Editing an antibody Fv against a Streptomyces Ig domain protein

The target is a putative Ig domain-containing protein from Streptomyces: MFDTGGTEPPGGDLKLTAPGPQTCRFLQDCTVQLTATGGTPPFTYRATGLPLGLGADAPGGRIGGRPWQTGTFQITATVTDSRGATATATFPLTVNWF

The starting Fv, numbered sequentially along each chain: VH: EVQLVQSGAEVKKPGSSVKVSCKASGYTFSNYLINWVRQAPGQGLEWMGEIYPAYDITFYAQKFQGRVTITADKSTSTAYMELSSLRSEDTAVYYCARNGDGPPSTNFFEYWGQGTTVTVSS VL: DIQMTQSPSSLSASVGDRVTITCRISENVFNFLAWYQQKPGKAPKLLIYAANKLADGVPSRFSGSGSGTDFTLTISSLQPEDFATYYCQHSLQIPLTFGQGTKLEIK

Backbone model:
Amino acid sequence: MFDTGGTEPPGGDLKLTAPGPQTCRFLQDCTVQLTATGGTPPFTYRATGLPLGLGADAPGGRIGGRPWQTGTFQITATVTDSRGATATATFPLTVNWF
Amino acid sequence: EVQLVQSGAEVKKPGSSVKVSCKASGYTFSNYLINWVRQAPGQGLEWMGEIYPAYDITFYAQKFQGRVTITADKSTSTAYMELSSLRSEDTAVYYCARNGDGPPSTNFFEYWGQGTTVTVSS
Amino acid sequence: DIQMTQSPSSLSASVGDRVTITCRISENVFNFLAWYQQKPGKAPKLLIYAANKLADGVPSRFSGSGSGTDFTLTISSLQPEDFATYYCQHSLQIPLTFGQGTKLEIK
Repeated sequence: MFDTGGTEPPGGDLKLTAPGPQTCRFLQDCTVQLTATGGTPPFTYRATGLPLGLGADAPGGRIGGRPWQTGTFQITATVTDSRGATATATFPLTVNWF
Repeated sequence: EVQLVQSGAEVKKPGSSVKVSCKASGYTFSNYLINWVRQAPGQGLEWMGEIYPAYDITFYAQKFQGRVTITADKSTSTAYMELSSLRSEDTAVYYCARNGDGPPSTNFFEYWGQGTTVTVSS
Repeated sequence: DIQMTQSPSSLSASVGDRVTITCRISENVFNFLAWYQQKPGKAPKLLIYAANKLADGVPSRFSGSGSGTDFTLTISSLQPEDFATYYCQHSLQIPLTFGQGTKLEIK
């Protein structure tokens, strides 16, 4: 088998690590880092179900901002690698008043 | 109609304190953030902090932490900003501002007071 | 703190010109960006919120575009009342910060 000199990084199946339950406070700075293992970089991240005031940084996987809503939000995060493989994780994000 | 009316101009000595008032009308005072922004002569805008009057939740820019106190009196629909240990670089126009309505309402300043000039003369 | 740099710092233009002002930001602020107009001796006036939404009572010649780290305010046909200083502002996180301002002067 011919080795083409590192055009395919090592890594196994693409996986997105669920960060577990997250807690933030209303109007306070809130950050959640998404982490992928395996797959072939570069990665693109998405998140849905976020409260108003938060966004997700596609290349870096950082969810950030100041939440303008309280309650428990079920977040669905997706990572896509350079070959089109995808992985999905869900986790609760609870925004408390204080 | 939403209005924010601020207290009058002040001349202060270095080392003293100033307390600027912002009387709100035309909306439910406790439901909206009041922000404080200052502008030194010929300079840009500088955010100082904010209050959510419903719960007395405050946030301050780190630069002013320890010198600024923002309060609200719900019974009079009035917010206050007190800046202590004044120095000449605190000479500025001080504004109060209210955030806009509705989701996805973010902290954008839709309504502004007329400004209060504070002069700190050595 | 999130750094916000406006370009140009000043410009001269004639009535009827198309004017663009840019705001570059040190971090991704998504669409959490506003534009303000300020005339001498007056409080700032909100023009654009959420990057591209026109505030109530603002003429349609004003528009905002961009997302993330690069944003643009456009005046499609400059009017005499548009000579002012313009500021961008993010609301992503504490502290809220403004660009240094762009002074728009009559040519």

Every structure and outcome here is a computed view of the interface, and none comes from an experiment.

Step 1. Heavy T106 in CDR-H3 has no lasting target contact, while light I94 in CDR-L3 rests against target R66 and makes a backbone hydrogen bond to D29. What does heavy T106W with light I94Y do?

Result: The pair is expected to reduce affinity sharply, and no reliable pose emerges. The rings may be too bulky. The starting design remains the template, the best so far, on which edits are made.

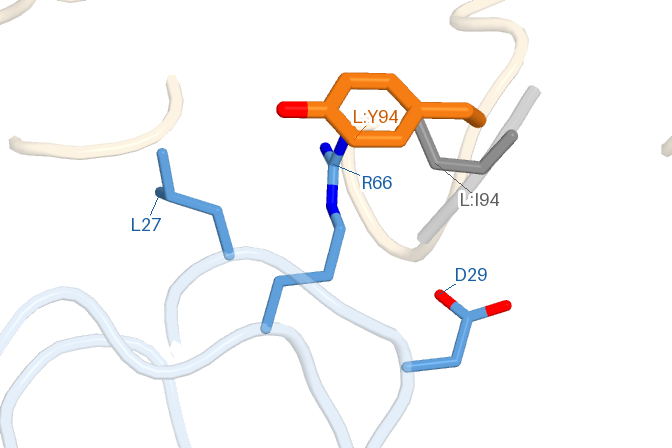
Light I94Y near target L27, D29 and R66, with the old side chain gray, the new one orange and target residues blue. Throughout, dashed lines are the polar contacts of just the one model drawn; the text goes by what most predictions agree on, which may be fewer bonds.

Step 2. Heavy S105 grazes target W68, light F32 in CDR-L1 covers target G53 and L54, and light I94 adjoins target R66. What about heavy S105M with light F32I/I94K?

Result: This is computed to be very unfavorable, again without a trustworthy pose. Lysine might be repelled by target R66, though that is conjecture.

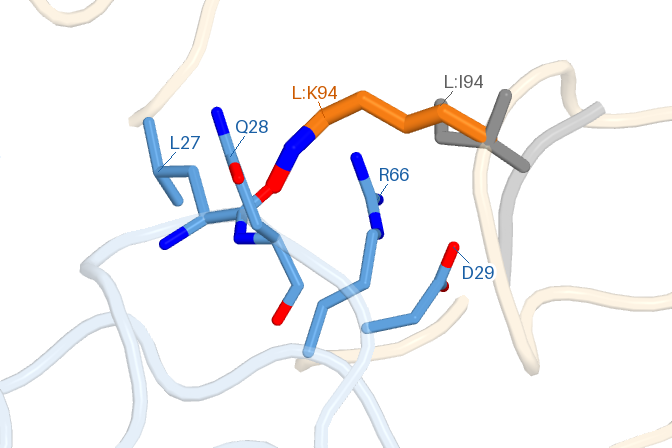
Light I94K near target L27, Q28, D29 and R66.

Step 3. Heavy Y55 in CDR-H2 lies against target W97 and F98, and heavy N107 in CDR-H3 against target W68. How does heavy Y55R/N107W fare?

Result: It outperforms in silico and becomes the template. Heavy R55 keeps only target W97, while heavy W107 spans target G53 and W68. Heavy Y52 also gains target W97, and heavy T106 gains target W68. Arginine can stack on an indole, and tryptophan can cover exposed glycine backbone, so either edit may contribute.

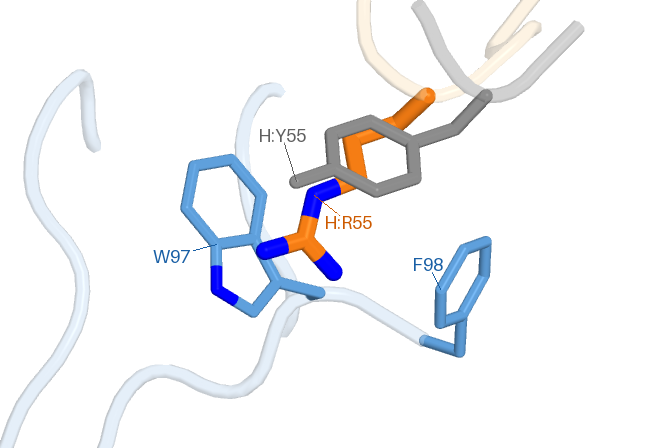
Heavy Y55R near target W97 and F98.

Step 4. In CDR-H3, heavy N99 skims target W68, while heavy D101 and S105 hold no contact. What follows from heavy N99Q/D101I/S105G?

Result: The set is predicted to be very harmful. Heavy I101 reaches target F26 and W68, but heavy Y52, P103 and T106 lose target W97, L52 and W68, respectively. The loop's original polar residues may support its shape.

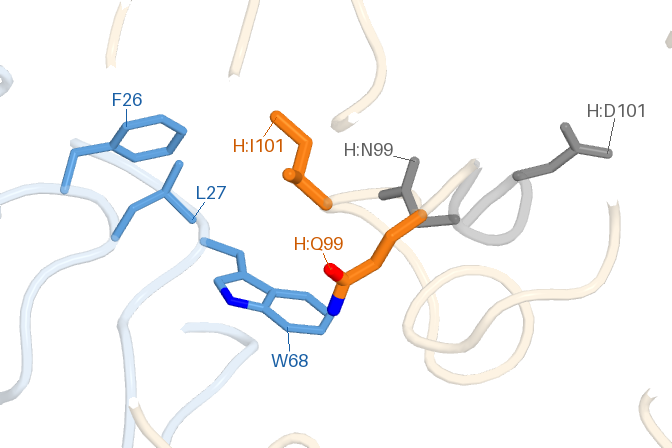
Heavy D101I/N99Q near target F26, L27 and W68, with the old binder overlaid on the new pose.

Step 5. Light F30 lies along target strand residues G55, A56 and D57, and light F32 covers target G53. What happens with light F30S/F32L?

Result: Predicted affinity falls steeply. Neither new residue holds a contact, and light L92 loses target G65. This glycine-rich surface probably suits broad, flat rings.

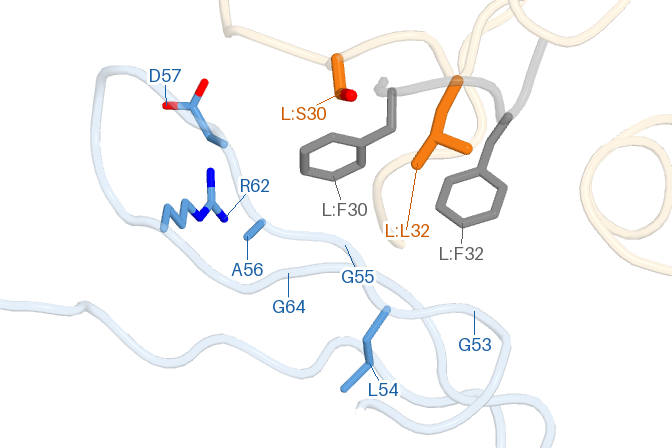
Light F30S/F32L near target G53 through D57.

Step 6. Heavy F59 in CDR-H2 meets target L27 and Q28, light F30 covers the target strand, and light Q93 brushes target D29 and R66. What comes of heavy F59D with light F30H/Q93W?

Result: The design underperforms in silico. Light H30 keeps the strand contacts, light W93 meets target D29, G64 and G65, and light E27 forms a salt bridge with target R62. However, heavy D59 makes only glancing contact and heavy I57 loses target F98. Aspartate is probably a poor partner for target L27.

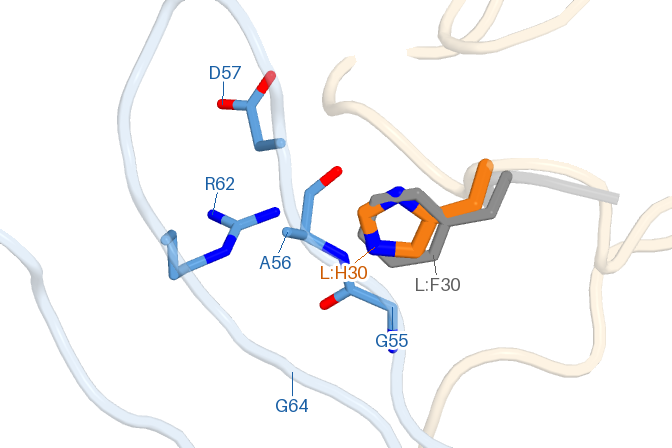
Light F30H near target G55, A56 and D57.

Step 7. Heavy R55 touches target W97, heavy W107 target G53 and W68, and light F30 the target strand. How does heavy R55Y/W107N with light F30Y compare?

Result: A large reduction in affinity is expected. Light Y30 adds hydrogen bonds to the backbone of target R62 and G64, but heavy N107 loses target G53, and light I94 loses its bond to target D29. Undoing step 3 probably explains part of the drop.

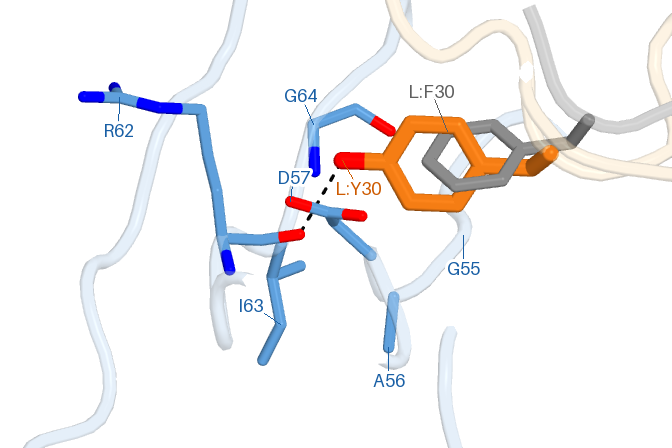
Light F30Y near target G55, A56, D57, R62 and G64.

Step 8. Heavy Y52 in CDR-H2 contacts target F26 and W97, and light I94 contacts target D29 and R66. What does heavy Y52H with light I94V do?

Result: It is computed to be highly unfavorable, and the pose is uncertain. Both side chains shrink, perhaps spoiling a close fit.

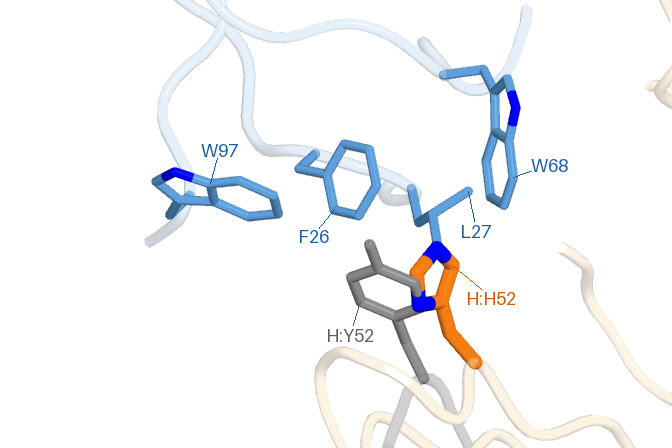
Heavy Y52H near target F26, L27, W68 and W97.

Step 9. Heavy R55 adjoins target W97, and heavy N99 grazes target W68. Light L92 in CDR-L3 sits on target G65 and shares a backbone hydrogen bond with R66. What about heavy R55H/N99D with light L92N?

Result: This underperforms badly in silico. The edited heavy residues keep their contacts, but light N92 loses the bond and only skims target G64 through R66. Heavy I57 also loses target F98. A small polar side chain may seat light 92 poorly.

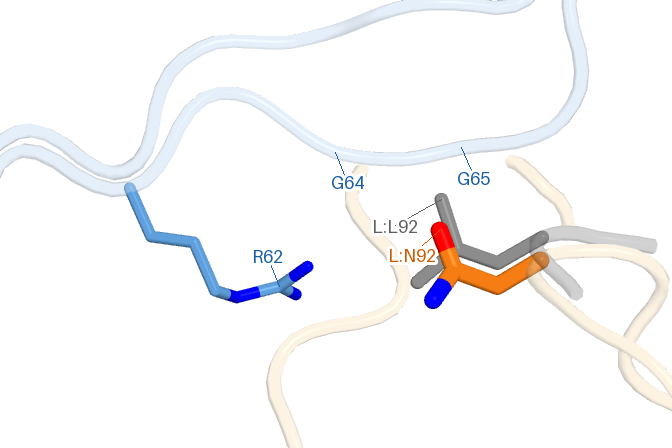
Light L92N near target R62, G64 and G65.

Step 10. Heavy Y52 touches target F26 and W97, and light I94 touches target D29 and R66. What follows from heavy Y52W with light I94L?

Result: The pair is predicted to be strongly harmful. Both positions keep their contacts and heavy W52 adds target L27, though light L92 loses target G65. The contacts do not explain so large a decline.

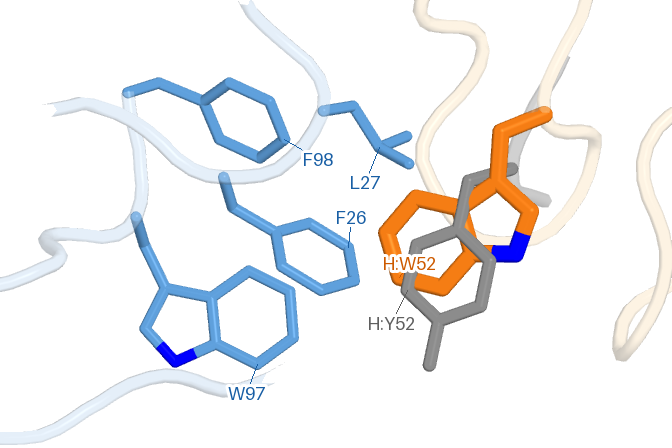
Heavy Y52W near target F26, L27, W97 and F98.

Step 11. Heavy F59 meets target L27 and Q28, heavy W107 target G53 and W68, and light L92 target G65 and R66. How does heavy F59M/W107F with light L92D fare?

Result: It is expected to reduce affinity. Heavy M59 loses target L27, and heavy F107 trades target G53 for L27 and R66. Light D92 swaps its former contacts for a salt bridge with target R62, which apparently cannot offset the losses.

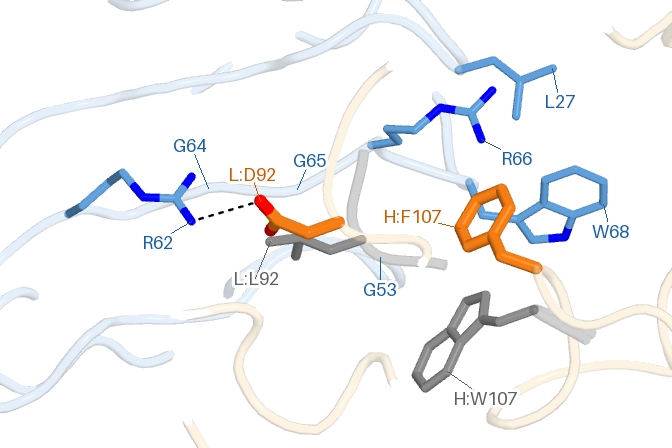
Heavy W107F and light L92D near target L27, G53, R62, G65, R66 and W68.

Step 12. Heavy T106 leans on target W68, light A55 in CDR-L2 makes no regular contact, and light L92 meets target G65 and R66. What happens with heavy T106I and light A55E/L92F?

Result: The set is expected to enhance affinity and becomes the template. Light F92 covers target G64 as well as G65 and keeps the backbone bond. Heavy I106 stays on target W68, and light E55 remains unengaged. Added nonpolar coverage plausibly helps, though no edit is isolated.

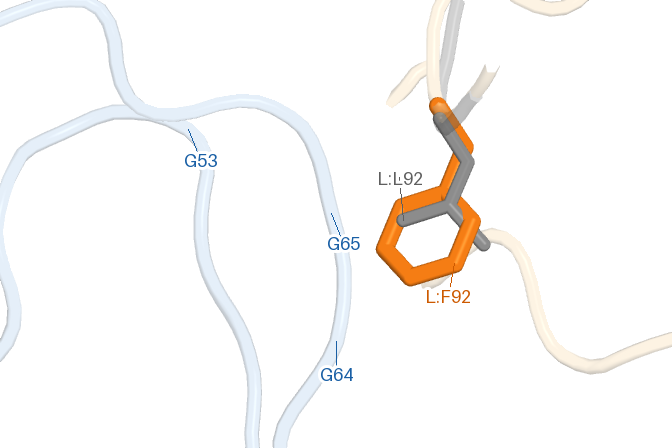
Light L92F near target G53, G64 and G65.

Step 13. Heavy A54 in CDR-H2 and heavy S105 lack stable contacts, and light Q93 brushes target D29 and R66. What does heavy A54G/S105G with light Q93R do?

Result: The change is computed to be very unfavorable. Light R93 lies against target D29 without a salt bridge, and light F92 loses its bond to target R66. The glycines may also loosen their loops.

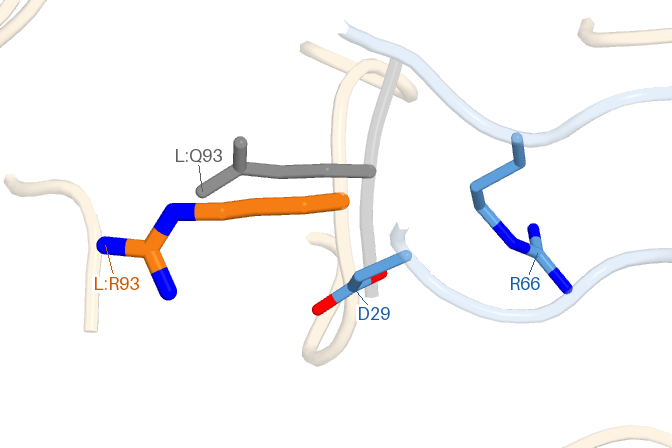
Light Q93R near target D29 and R66.

Step 14. Heavy W107 now covers target L52, G53 and W68, heavy N99 skims target W68, and heavy D101 is unengaged. What about heavy N99Q/D101I/W107P?

Result: Modelled affinity drops greatly. Heavy I101 and P107 touch only target W68, which heavy I106 loses. Proline probably cannot replace the indole's broad face.

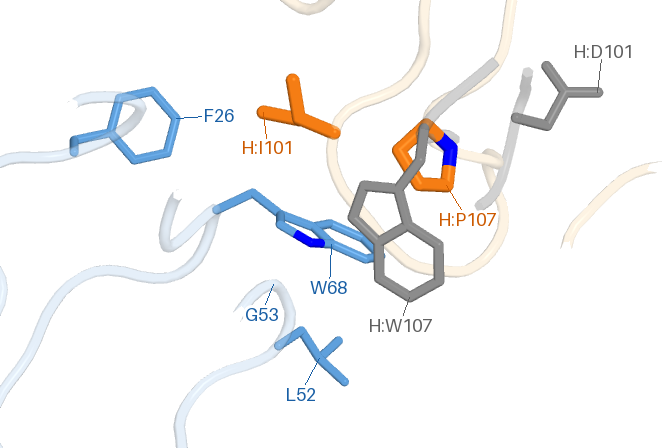
Heavy W107P/D101I near target F26, L52, G53 and W68.

Step 15. Heavy D101 holds no contact, and light F30 covers target G55 through D57. How does heavy D101I with light F30L compare?

Result: It underperforms in silico. Light L30 keeps those contacts and heavy I101 makes none, but light F92 loses its bond to target R66. Either edit might shift the binder subtly.

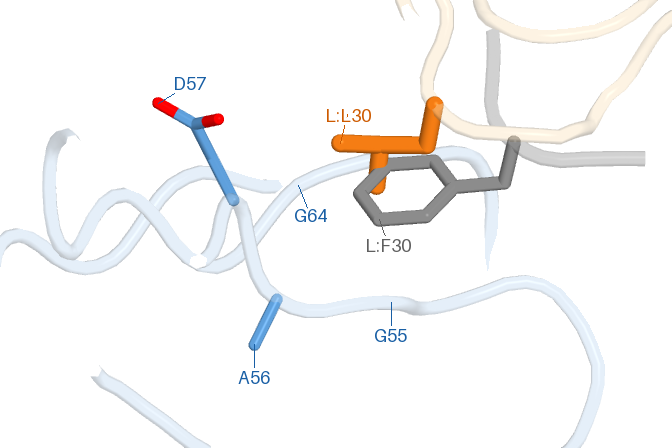
Light F30L near target G55, A56, D57 and G64.

Step 16. Heavy S105 is unengaged, and heavy W107 spans target L52, G53 and W68. What comes of heavy S105G/W107P?

Result: The pair is predicted to be harmful. Heavy P107 keeps only target W68. Heavy P104 gains target F26 and W68, while heavy P103 and I106 lose their contacts, suggesting a rearranged loop.

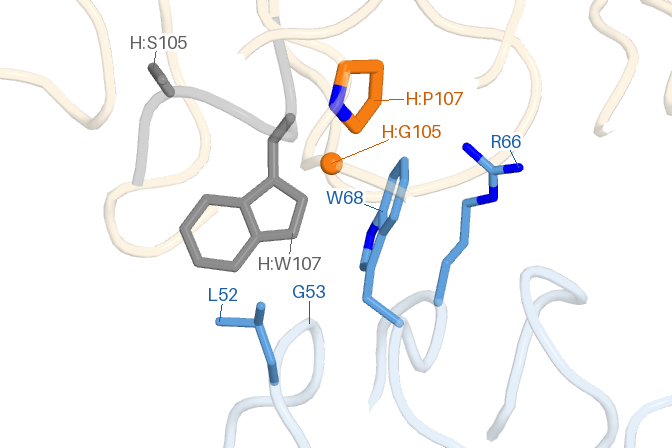
Heavy W107P/S105G near target L52, G53, R66 and W68.

Step 17. Heavy R55 touches target W97, light F32 target G53, and light F92 target G64 through R66. What does heavy R55N with light F32Y/F92L do?

Result: It is computed to be unfavorable. Heavy N55 keeps target W97 and light Y32 adds a hydrogen bond to the target G53 backbone, but light L92 gives up target G64. Reduced coverage may outweigh the new bond.

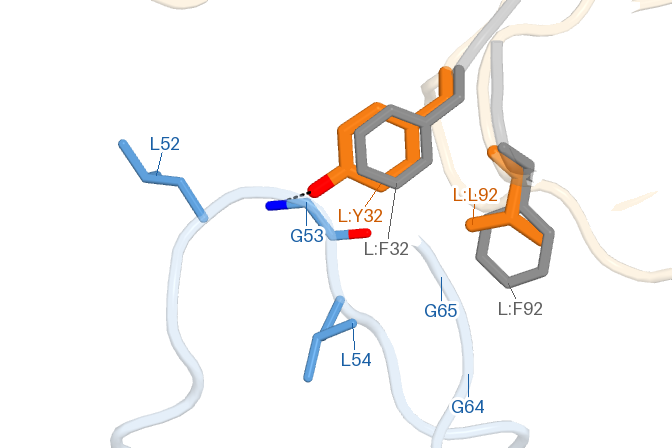
Light F92L/F32Y near target L52, G53, L54, G64 and G65.

The best design is the step 12 template, which carries heavy Y55R/T106I/N107W and light A55E/L92F. It far outperforms the start in silico, with a confidently predicted interface: VH: EVQLVQSGAEVKKPGSSVKVSCKASGYTFSNYLINWVRQAPGQGLEWMGEIYPARDITFYAQKFQGRVTITADKSTSTAYMELSSLRSEDTAVYYCARNGDGPPSIWFFEYWGQGTTVTVSS VL: DIQMTQSPSSLSASVGDRVTITCRISENVFNFLAWYQQKPGKAPKLLIYAANKLEDGVPSRFSGSGSGTDFTLTISSLQPEDFATYYCQHSFQIPLTFGQGTKLEIK

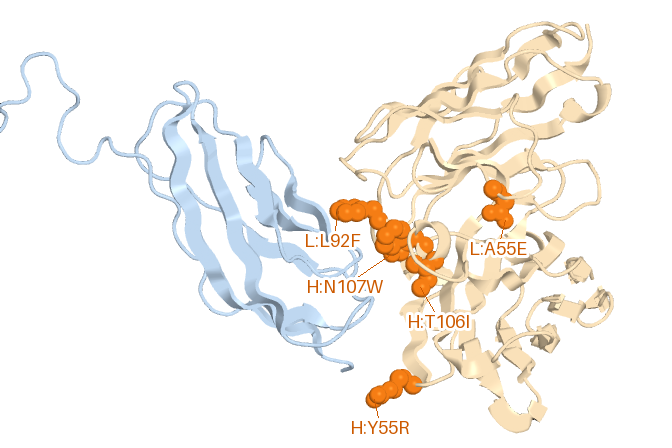
The final complex, with the target pale blue, the binder pale orange and side chains that differ from the start as orange spheres.

The predictions favor aromatic faces over the target's glycine-rich surface: light F30 on target G55 through D57, light F32 on target G53, light F92 on target G64 and G65, and heavy W107 across target L52, G53 and W68. Nonpolar heavy L33, P103 and I106 add coverage around target L27, L52 and W68. In CDR-H2, they favor Y52 against target F26 and W97, R55 against target W97, nonpolar I57 against target F98, and aromatic F59 against target L27 and Q28.

The favored design also retains a salt bridge from heavy E50 to target R66, hydrogen bonds from light N28 and the light I94 backbone to target D57 and D29, and the backbone bond between light F92 and target R66.

The predictions argue against shrinking the aromatic residues, replacing light I94, placing small polar residues at light 92, altering heavy N99, D101 or S105, and trading surface coverage for a new polar bond. Since edits always came in groups, these preferences are inferences from combinations.